# An antibody Fv against a T9SS type A sorting domain-containing protein

The target is a T9SS type A sorting domain-containing protein from Bacteroidota, possibly a single domain of it.

Target sequence: MANPLNQIKVFPNPATDVLNVDLGPSVSSEFTIQLISLQGSILGEWKIIGNRKQIFLPSSVTNGIYFVALRSKDHTFYHKVIITH

Starting heavy chain (HC) and light chain (LC), each numbered sequentially: VH: DVQLQESGPSLVKPSQTLSLTCSVTGDSISSGDWSWIRKFPGNRLEYMGYVFYDGGIFYNPSLKSRISITRDTSKNQYYLDLNSVTTEDTATYYCANQQLGYWGQGTLVTVSA VL: DIVLTQSPATLSVTPGNSVSLSCRASQSVRSFLHWYQQKSHESPRLLIKYADTRASGIPSRFRGRGRGTRFRLSINSVETEDFGMYFCQQDYQILHTFGGGTKLEIK

Computed backbone of the complex, before any changes:
């Protein structure tokens, strides 16, 4: 895969209750999205159909810094997100 | 074409801070994710932490009170500080990219009085 | 933490014979399991990524399989350059962990 880091967007950041993930025009890869705490716990997992996904954050997610992992067969990308309610 | 090289002292006294530098050539550190890994005597490997392309940092929780990872994108370097070392921190320290296809040569750091 | 248990700890083999190395995860890592070779005084070398895909430049005698909690690395017709340490590694969790390794040595 060409380096998709330039095309991947996770927004808004900071977020309140919704995260949007946009992979750009990379249509040949399937991605799994994970929400990860600072301690490394996986708090939620979703699959992307197409190149965009809207994630409704679980109610257990409190204010703070989290990571979003975007995982394909060949790559994993991490993105820092800030959640403020 | 991507190369990583660790630099820093090979001997550190107990209670001091271990400080290492990873110099990266062939790619910008702001376009990838980078890690510190150590290998203890007896062949146990441990991830210490990561600095991500967007500047986010994840620390191994077992090290969180003692570890600091930083980067300098203008020098294309990232750094490891490990505070309050003991002889149990004696290891070969590696820098590597996140997908572990590129590793530095490793640097042995001995913690000894 | 996800614990990876490799067995056997040491495997003695005559060149030309085939071997299989085991890695068991304490919980499912799905297919996020990778294999590395490390020879004396060298950095680890990625062999197999995502359970079954050879990294670039890796000979076809190396084959990975598995999913979930049980994984194997096979080496058909072991060559003298294959002796050394083999590690499995998971990246299912952001805290990546390695197995304790299997030493492959000449019989």
């Amino acid at each position: 895969m060409a380096n998709p880091l330039n095309q991947i967007k996770v927004f808004p950041n900071p977020a309140t209750d919704v995260l949007n993930v946009d992979l750009g025009p990379s249509v040949s890869s399937e991605f799994t999205i994970q929400l990860i705490s600072l301690q490394g716990s996986i708090l939620g997992e979703w699959k992307i159909i197409g190149n965009r996904k809207q994630i409704f954050l679980p109610s257990s997610v409190t204010n703070g810094i989290y990571f979003v992992a975007l995982r394909s067969k060949d790559h994993t990308f991490y993105h820092k997100v800030i959640i403020t309610h | 074409d991507v190369q990583l090289q660790e630099s820093g002292p090979s001997l550190v006294k107990p209670s001091q801070t271990l400080s290492l530098t990873c110099s990266v050539t062939g790619d910008s550190i702001s376009s990838g994710d980078w890690s510190w890994i150590r290998k203890f005597p007896g062949n146990r490997l441990e991830y210490m932490g990561y600095v991500f392309y967007d500047g986010g940092i994840f620390y191994n929780p077992s090290l969180k009170s003692r570890i600091s990872i930083t980067r300098d994108t203008s020098k294309n370097q990232y750094y490891l500080d490990l505070n309050s070392v003991t002889t149990e921190d004696t290891a070969t320290y590696y820098c590597a990219n996140q997908q572990l296809g590129y590793w530095g040569q490793g640097t042995l750091v001995t913690v000894s009085a | 933490d996800i614990v990876l248990t490799q067995s056997p700890a040491t495997l003695s083999v005559t060149p030309g014979n085939s071997v299989s190395l085991s890695c068991r995860a304490s919980q499912s890592v799905r297919s996020f399991l990778h294999w590395y070779q490390q020879k004396s005084h060298e950095s680890p070398r990625l062999l197999i990524k995502y359970a079954d895909t050879r990294a670039s430049g890796i000979p076809s005698r190396f084959r990975g399989r598995g999913r979930g909690t049980r994984f194997r690395l096979s080496i058909n017709s072991v060559e003298t350059e294959d002796f050394g340490m083999y590690f499995c590694q998971q990246d299912y969790q952001i805290l990546h962990t390695f197995g304790g390794g299997t030493k492959l040595e000449i019989k």

All structures and binding outcomes here are model predictions, and none comes from an experiment.

## HC loop H2 and LC loops L1 and L3

The first mutant changes HC phenylalanine 58 to aspartate, and predicted affinity decreases sharply. In the starting design, HC Phe58 lies against target Gln39, Gly40 and Phe67. The mutant has no reliable modelled pose, but a short, charged side chain is probably a poor substitute for a ring on this uncharged patch. The starting design remains the working design.

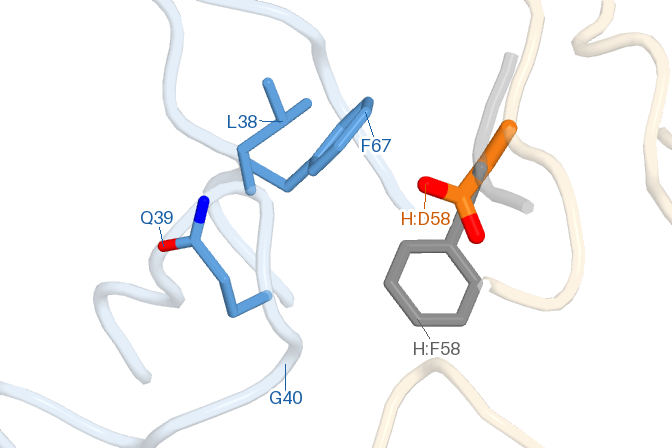
HC phenylalanine 58 to aspartate near target Leu38, Gln39, Gly40 and Phe67, with the old side chain gray, the new one orange and the target's residues blue. The close-ups each come from a single predicted structure, whose polar contacts are dashed; the text follows the consensus of the predictions, so the two can differ.

Two edits come together next, LC phenylalanine 32 to tyrosine and LC isoleucine 94 to alanine. Predicted affinity increases. Either ring at LC position 32 rests on target Arg71. LC Ile94 reaches target Ile36, Gly40, Phe67 and Tyr78, whereas alanine keeps only Ile36. Meanwhile HC Tyr50 gains packing with target Tyr78, HC Phe52 meets target His79, and HC Gln99 hydrogen-bonds to the target Thr76 backbone. The smaller residue may let the HC settle closer, though this mutant alone cannot separate the edits. Both enter the working design.

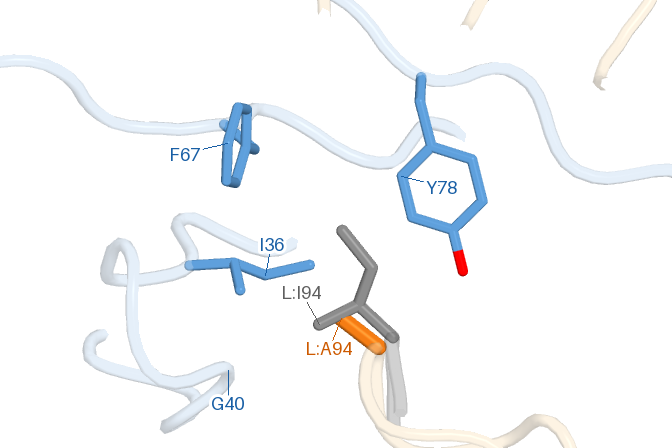
LC isoleucine 94 to alanine, with target Ile36, Gly40, Phe67 and Tyr78.

Changing HC tyrosine 53 to phenylalanine leaves predicted affinity about the same. Both rings contact target Leu5 and His79, but only tyrosine hydrogen-bonds to His79. The hydroxyl therefore seems to add little, perhaps because water serves as an equally good partner. The working design keeps tyrosine.

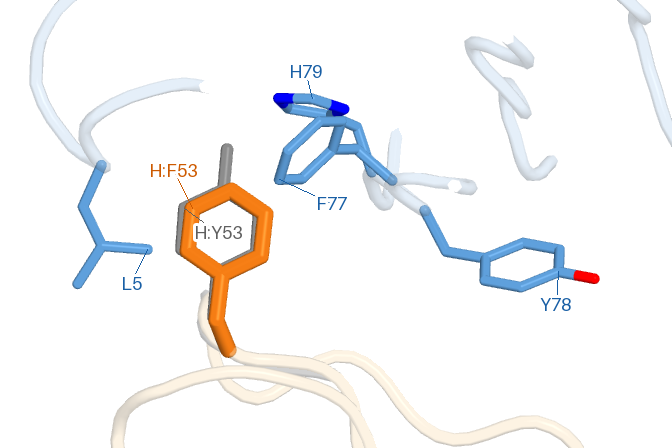
HC tyrosine 53 to phenylalanine, beside target Leu5, Phe77, Tyr78 and His79.

## Around HC position 52 and LC position 92

A mutant combining HC phenylalanine 52 to tryptophan, LC tyrosine 50 to histidine and LC tyrosine 92 to threonine is expected to hurt binding badly. In the working design, HC Phe52 sits against target Phe67, Tyr78 and His79, and LC Tyr50 against target Lys73 and Asp74. LC Tyr92 covers target Ile42 and hydrogen-bonds to Glu45 and, through its backbone, Arg71. No dependable pose emerges for the mutant. Tryptophan could crowd its site and threonine could fall short of its partners, but no single edit can be blamed, and none is kept.

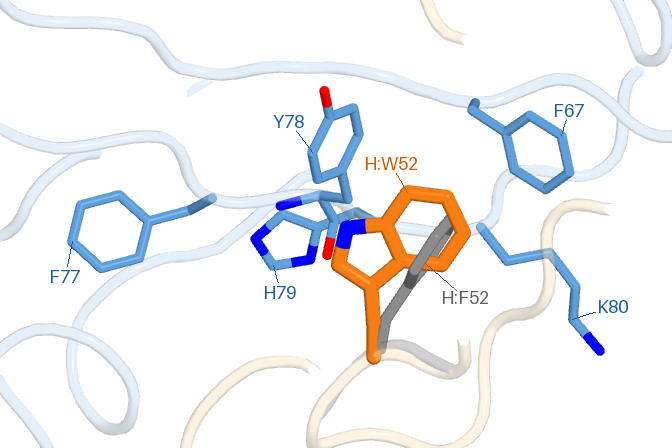
HC phenylalanine 52 to tryptophan, laid onto the earlier design's pose, with target Phe67, Phe77, Tyr78, His79 and Lys80.

With HC serine 31 to glycine, HC phenylalanine 52 to tyrosine and LC tyrosine 92 to arginine, predicted affinity falls steeply. HC Ser31 only grazes target Leu5, while the other two positions hold the substantial contacts just described. The model cannot place this mutant with confidence. A hydroxyl may not fit among the target rings around HC position 52, and arginine at LC position 92 would bring positive charge near target Arg71. These remain guesses, and the working design stands.

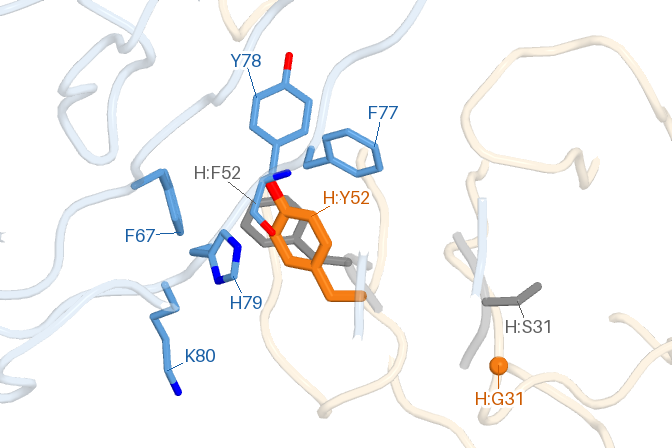
HC phenylalanine 52 to tyrosine and HC serine 31 to glycine, laid onto the earlier design's pose, with target Phe67, Phe77, Tyr78, His79 and Lys80.

## The HC face from target Leu5 to Gln39

The next mutant carries HC aspartate 33 to asparagine, HC tyrosine 53 to serine and HC phenylalanine 58 to leucine. Predicted affinity decreases greatly. HC Asn33 packs against target Tyr78, which aspartate only skims. However, HC Ser53 gives up target Leu5 and His79 for a faint touch on Tyr78, and HC Leu58 retains Gly40 without Gln39 or Phe67. HC Phe52 also loses target His79, and HC Gln99 loses its bond to target Thr76. Removing two rings plausibly strips away too much contact surface. The edits are discarded.

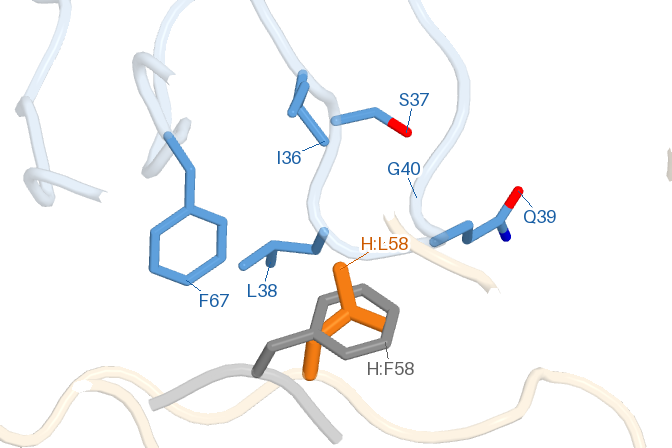
HC phenylalanine 58 to leucine, with target Ile36, Ser37, Leu38, Gln39, Gly40 and Phe67.

On its own, HC tyrosine 53 to histidine is expected to help. Histidine stays against target Leu5, and in this model it trades the His79 contacts for a hydrogen bond to the target Tyr78 backbone. A compact ring with its own polar atoms may suit the edge of this strand, preserving packing while reaching a bond that neither tyrosine nor phenylalanine makes. HC His53 joins the working design.

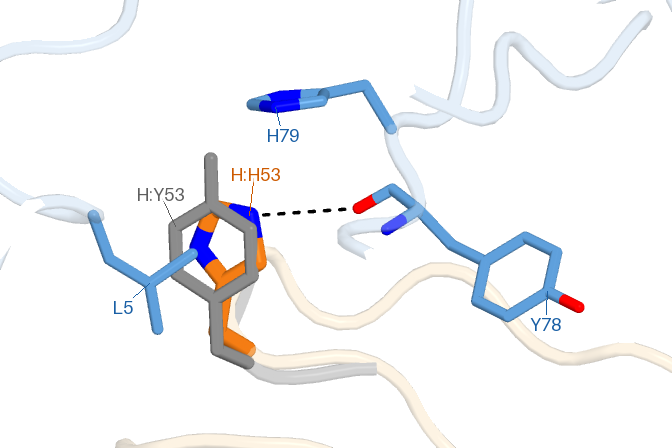
HC tyrosine 53 to histidine, with target Leu5, Tyr78 and His79.

Predicted affinity decreases when HC glycine 32 to arginine is paired with HC phenylalanine 58 to methionine. HC position 32 stays marginal, brushing target Asn3 instead of Leu5. Methionine holds target Gly40 and Phe67 but misses Gln39. Elsewhere, HC Tyr50 loses its packing on target Tyr78, HC Phe52 loses His79, and LC Tyr32 loses a hydrogen bond to the target Ser72 backbone. A flexible chain may cover the patch less well than a flat ring, although the arginine could also be responsible. Neither edit is carried forward.

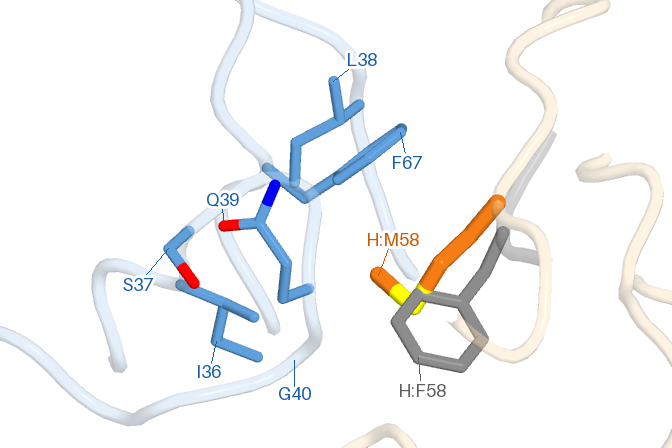
HC phenylalanine 58 to methionine, with target Ile36, Ser37, Leu38, Gln39, Gly40 and Phe67.

## Around target Arg71 and Lys80

Combining HC glycine 56 to proline with LC tyrosine 32 to threonine brings a large decrease in predicted affinity. HC Gly56 is only in light contact with target Lys80, while LC Tyr32 lies on target Arg71 and bonds to the Ser72 backbone. The mutant's pose is too uncertain to interpret. Proline may distort loop H2, and threonine offers no ring to rest against the arginine. The working design is unchanged.

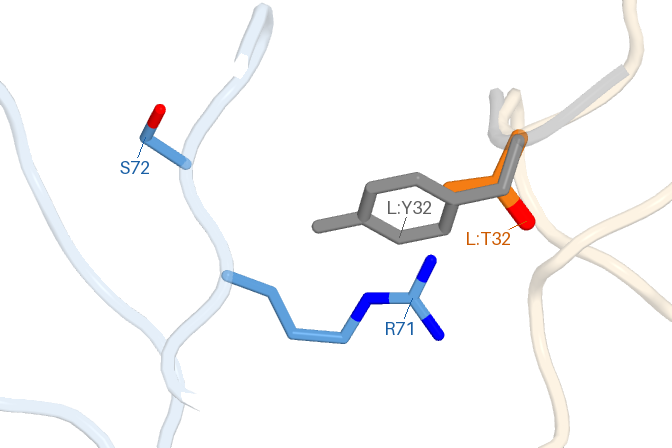
LC tyrosine 32 to threonine, laid onto the earlier design's pose, with target Arg71 and Ser72.

LC glutamine 93 to asparagine makes no appreciable difference to predicted affinity. Glutamine just brushes target Gly40, Ile42, Arg71 and Tyr78, and the shorter asparagine brushes only Gly40 and Ile42. Such glancing contacts probably contribute little. Glutamine stays.

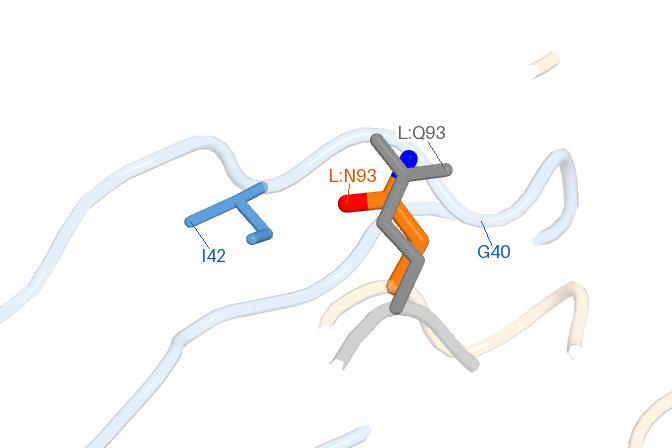
LC glutamine 93 to asparagine, with target Gly40 and Ile42.

Together, HC aspartate 54 to glutamate, HC glutamine 99 to serine and LC tyrosine 32 to phenylalanine are expected to hurt severely. Each original residue hydrogen-bonds to the target's backbone: HC Asp54 at Lys80, HC Gln99 at Thr76 and LC Tyr32 at Ser72. HC Asp54 also lies against target His79. The edits alter the reach or remove the polar group behind these bonds, but without a trustworthy pose the cause is unresolved. All three are set aside.

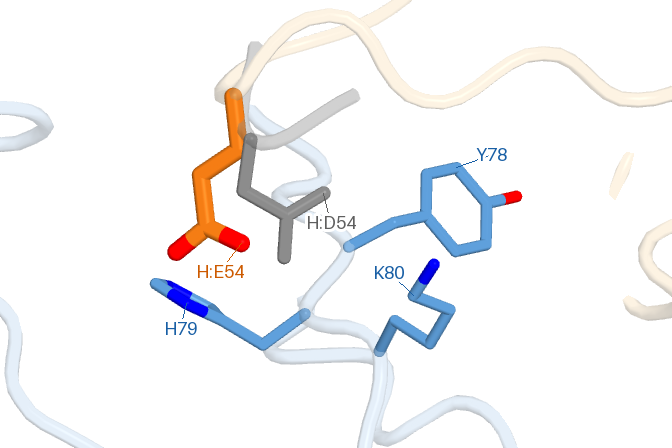
HC aspartate 54 to glutamate, with target Tyr78, His79 and Lys80.

## The LC face along target Arg71 to Asp74

Predicted affinity holds roughly steady with LC tyrosine 32 to tryptophan. The larger ring still rests on target Arg71 but makes no bond to Ser72. This suggests that an aromatic face against the arginine matters more than the hydroxyl. The working design retains tyrosine.

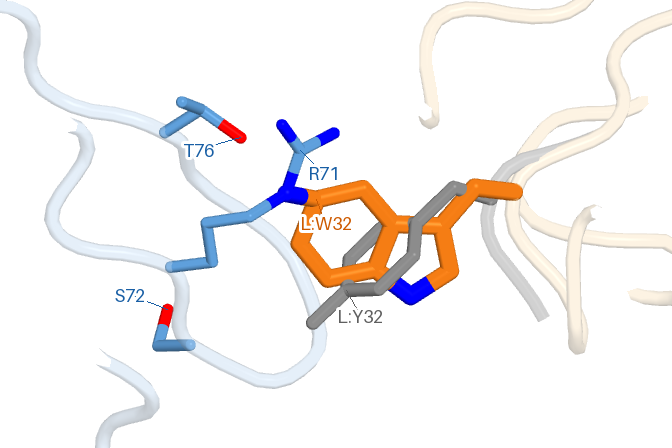
LC tyrosine 32 to tryptophan, with target Arg71, Ser72 and Thr76.

Another mutant joins LC tyrosine 32 to phenylalanine, LC lysine 49 to arginine and LC tyrosine 50 to phenylalanine, and predicted affinity increases. LC Lys49, a framework residue, has no stable target contact, whereas arginine forms a salt bridge with target Asp74 and hydrogen-bonds to the Lys73 backbone. LC Phe50 keeps target Lys73 but releases Asp74, and LC Phe32 keeps Arg71 without the Ser72 bond. New hydrogen bonds link LC Thr53 to target Lys73 and the LC Tyr92 backbone to target Gln34. Arginine's broad charged group may suit this loop once the neighboring hydroxyl is gone, but no edit is isolated. All three pass into the working design.

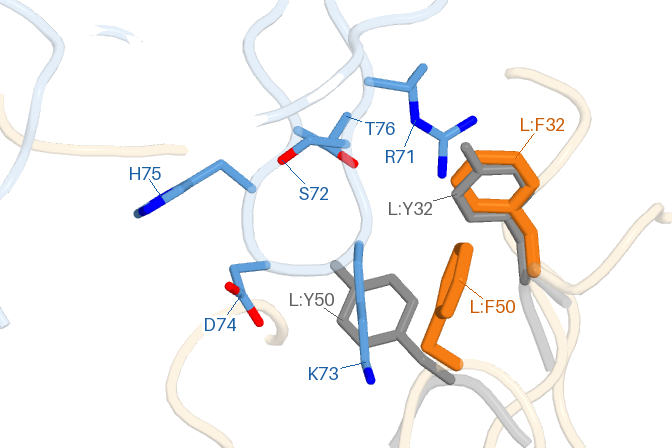
LC tyrosine 50 to phenylalanine and LC tyrosine 32 to phenylalanine, with target Arg71, Ser72, Lys73, Asp74, His75 and Thr76.

## Around target Tyr78 and His79

Reverting LC alanine 94 to isoleucine decreases predicted affinity. Isoleucine again reaches beyond target Ile36 to Gly40, Phe67 and Tyr78, and LC His96 regains a hydrogen bond to Tyr78. Yet HC Tyr50 loses its packing and hydrogen bond with Tyr78, and HC Phe52 loses target His79. This single edit supports the earlier inference that bulk here displaces more useful HC contacts. Alanine stays.

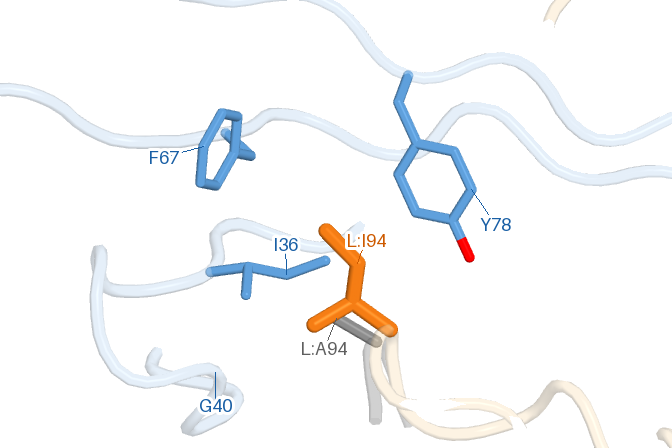
LC alanine 94 to isoleucine, with target Ile36, Gly40, Phe67 and Tyr78.

HC aspartate 54 to glutamate, now alone, causes a steep drop in predicted affinity. Aspartate touches target His79 and bonds to the Lys80 backbone, while glutamate makes no lasting contact. HC His53 loses its bond to target Tyr78, and HC Phe58 and Pro61 lose target Gln39. HC Asp33 and LC His96 gain contacts with target Tyr78, and LC Asp52 forms a salt bridge with target Lys73, evidently without compensating. The charge is the same, so the extra length is the likely problem, and it may also explain the earlier mutant carrying this edit. Aspartate stays.

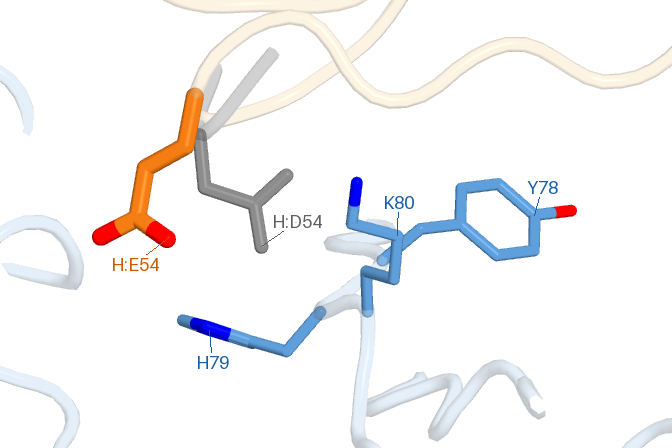
HC aspartate 54 to glutamate, near target Tyr78, His79 and Lys80.

## The complete interface

The best design overall differs from the start by HC His53 and LC Arg49, Phe50 and Ala94. Its predicted affinity is much higher, and its interface is modelled with confidence. In this model, HC His53 contacts target His79 as well as Leu5 and Tyr78.

Final sequences: VH: DVQLQESGPSLVKPSQTLSLTCSVTGDSISSGDWSWIRKFPGNRLEYMGYVFHDGGIFYNPSLKSRISITRDTSKNQYYLDLNSVTTEDTATYYCANQQLGYWGQGTLVTVSA VL: DIVLTQSPATLSVTPGNSVSLSCRASQSVRSFLHWYQQKSHESPRLLIRFADTRASGIPSRFRGRGRGTRFRLSINSVETEDFGMYFCQQDYQALHTFGGGTKLEIK

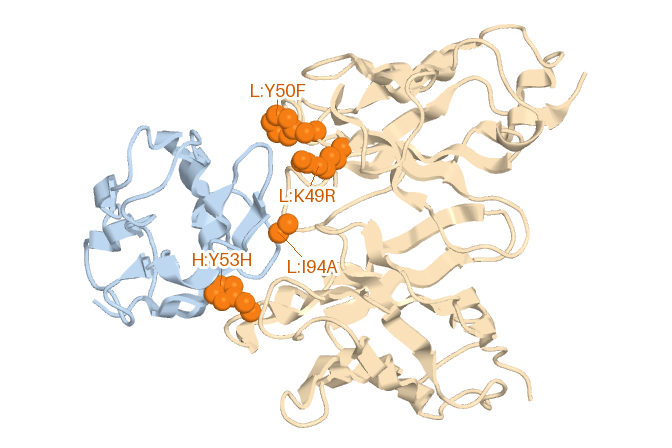
The whole final complex, with the target pale blue, the binder pale orange and side chains that differ from the start as orange spheres.

## What the predictions favor

Around target Phe67, Tyr78 and His79, the predictions favor aromatic packing from HC Tyr50, Phe52 and Phe58, with the last extending to target Gln39 and Gly40. A small residue at LC position 94 appears to leave room for that packing. Along the target backbone from Thr76 to Lys80, the favored design places hydrogen bonds from HC Gln99, His53 and the short Asp54.

At target Arg71, it uses a ring at LC position 32, where phenylalanine, tyrosine and tryptophan all appear acceptable, plus a salt bridge from LC Asp91. LC Arg30 and Tyr92 engage target Glu45. LC Arg49 and Phe50 are favored at the target Lys73 and Asp74 loop, though they are tested only as part of a group.

The clearest things to avoid are aspartate at HC position 58, glutamate at HC position 54 and isoleucine at LC position 94. Replacing HC Phe52 or LC Tyr92 also looks risky, although the predictions disfavor those changes only in combination with other edits.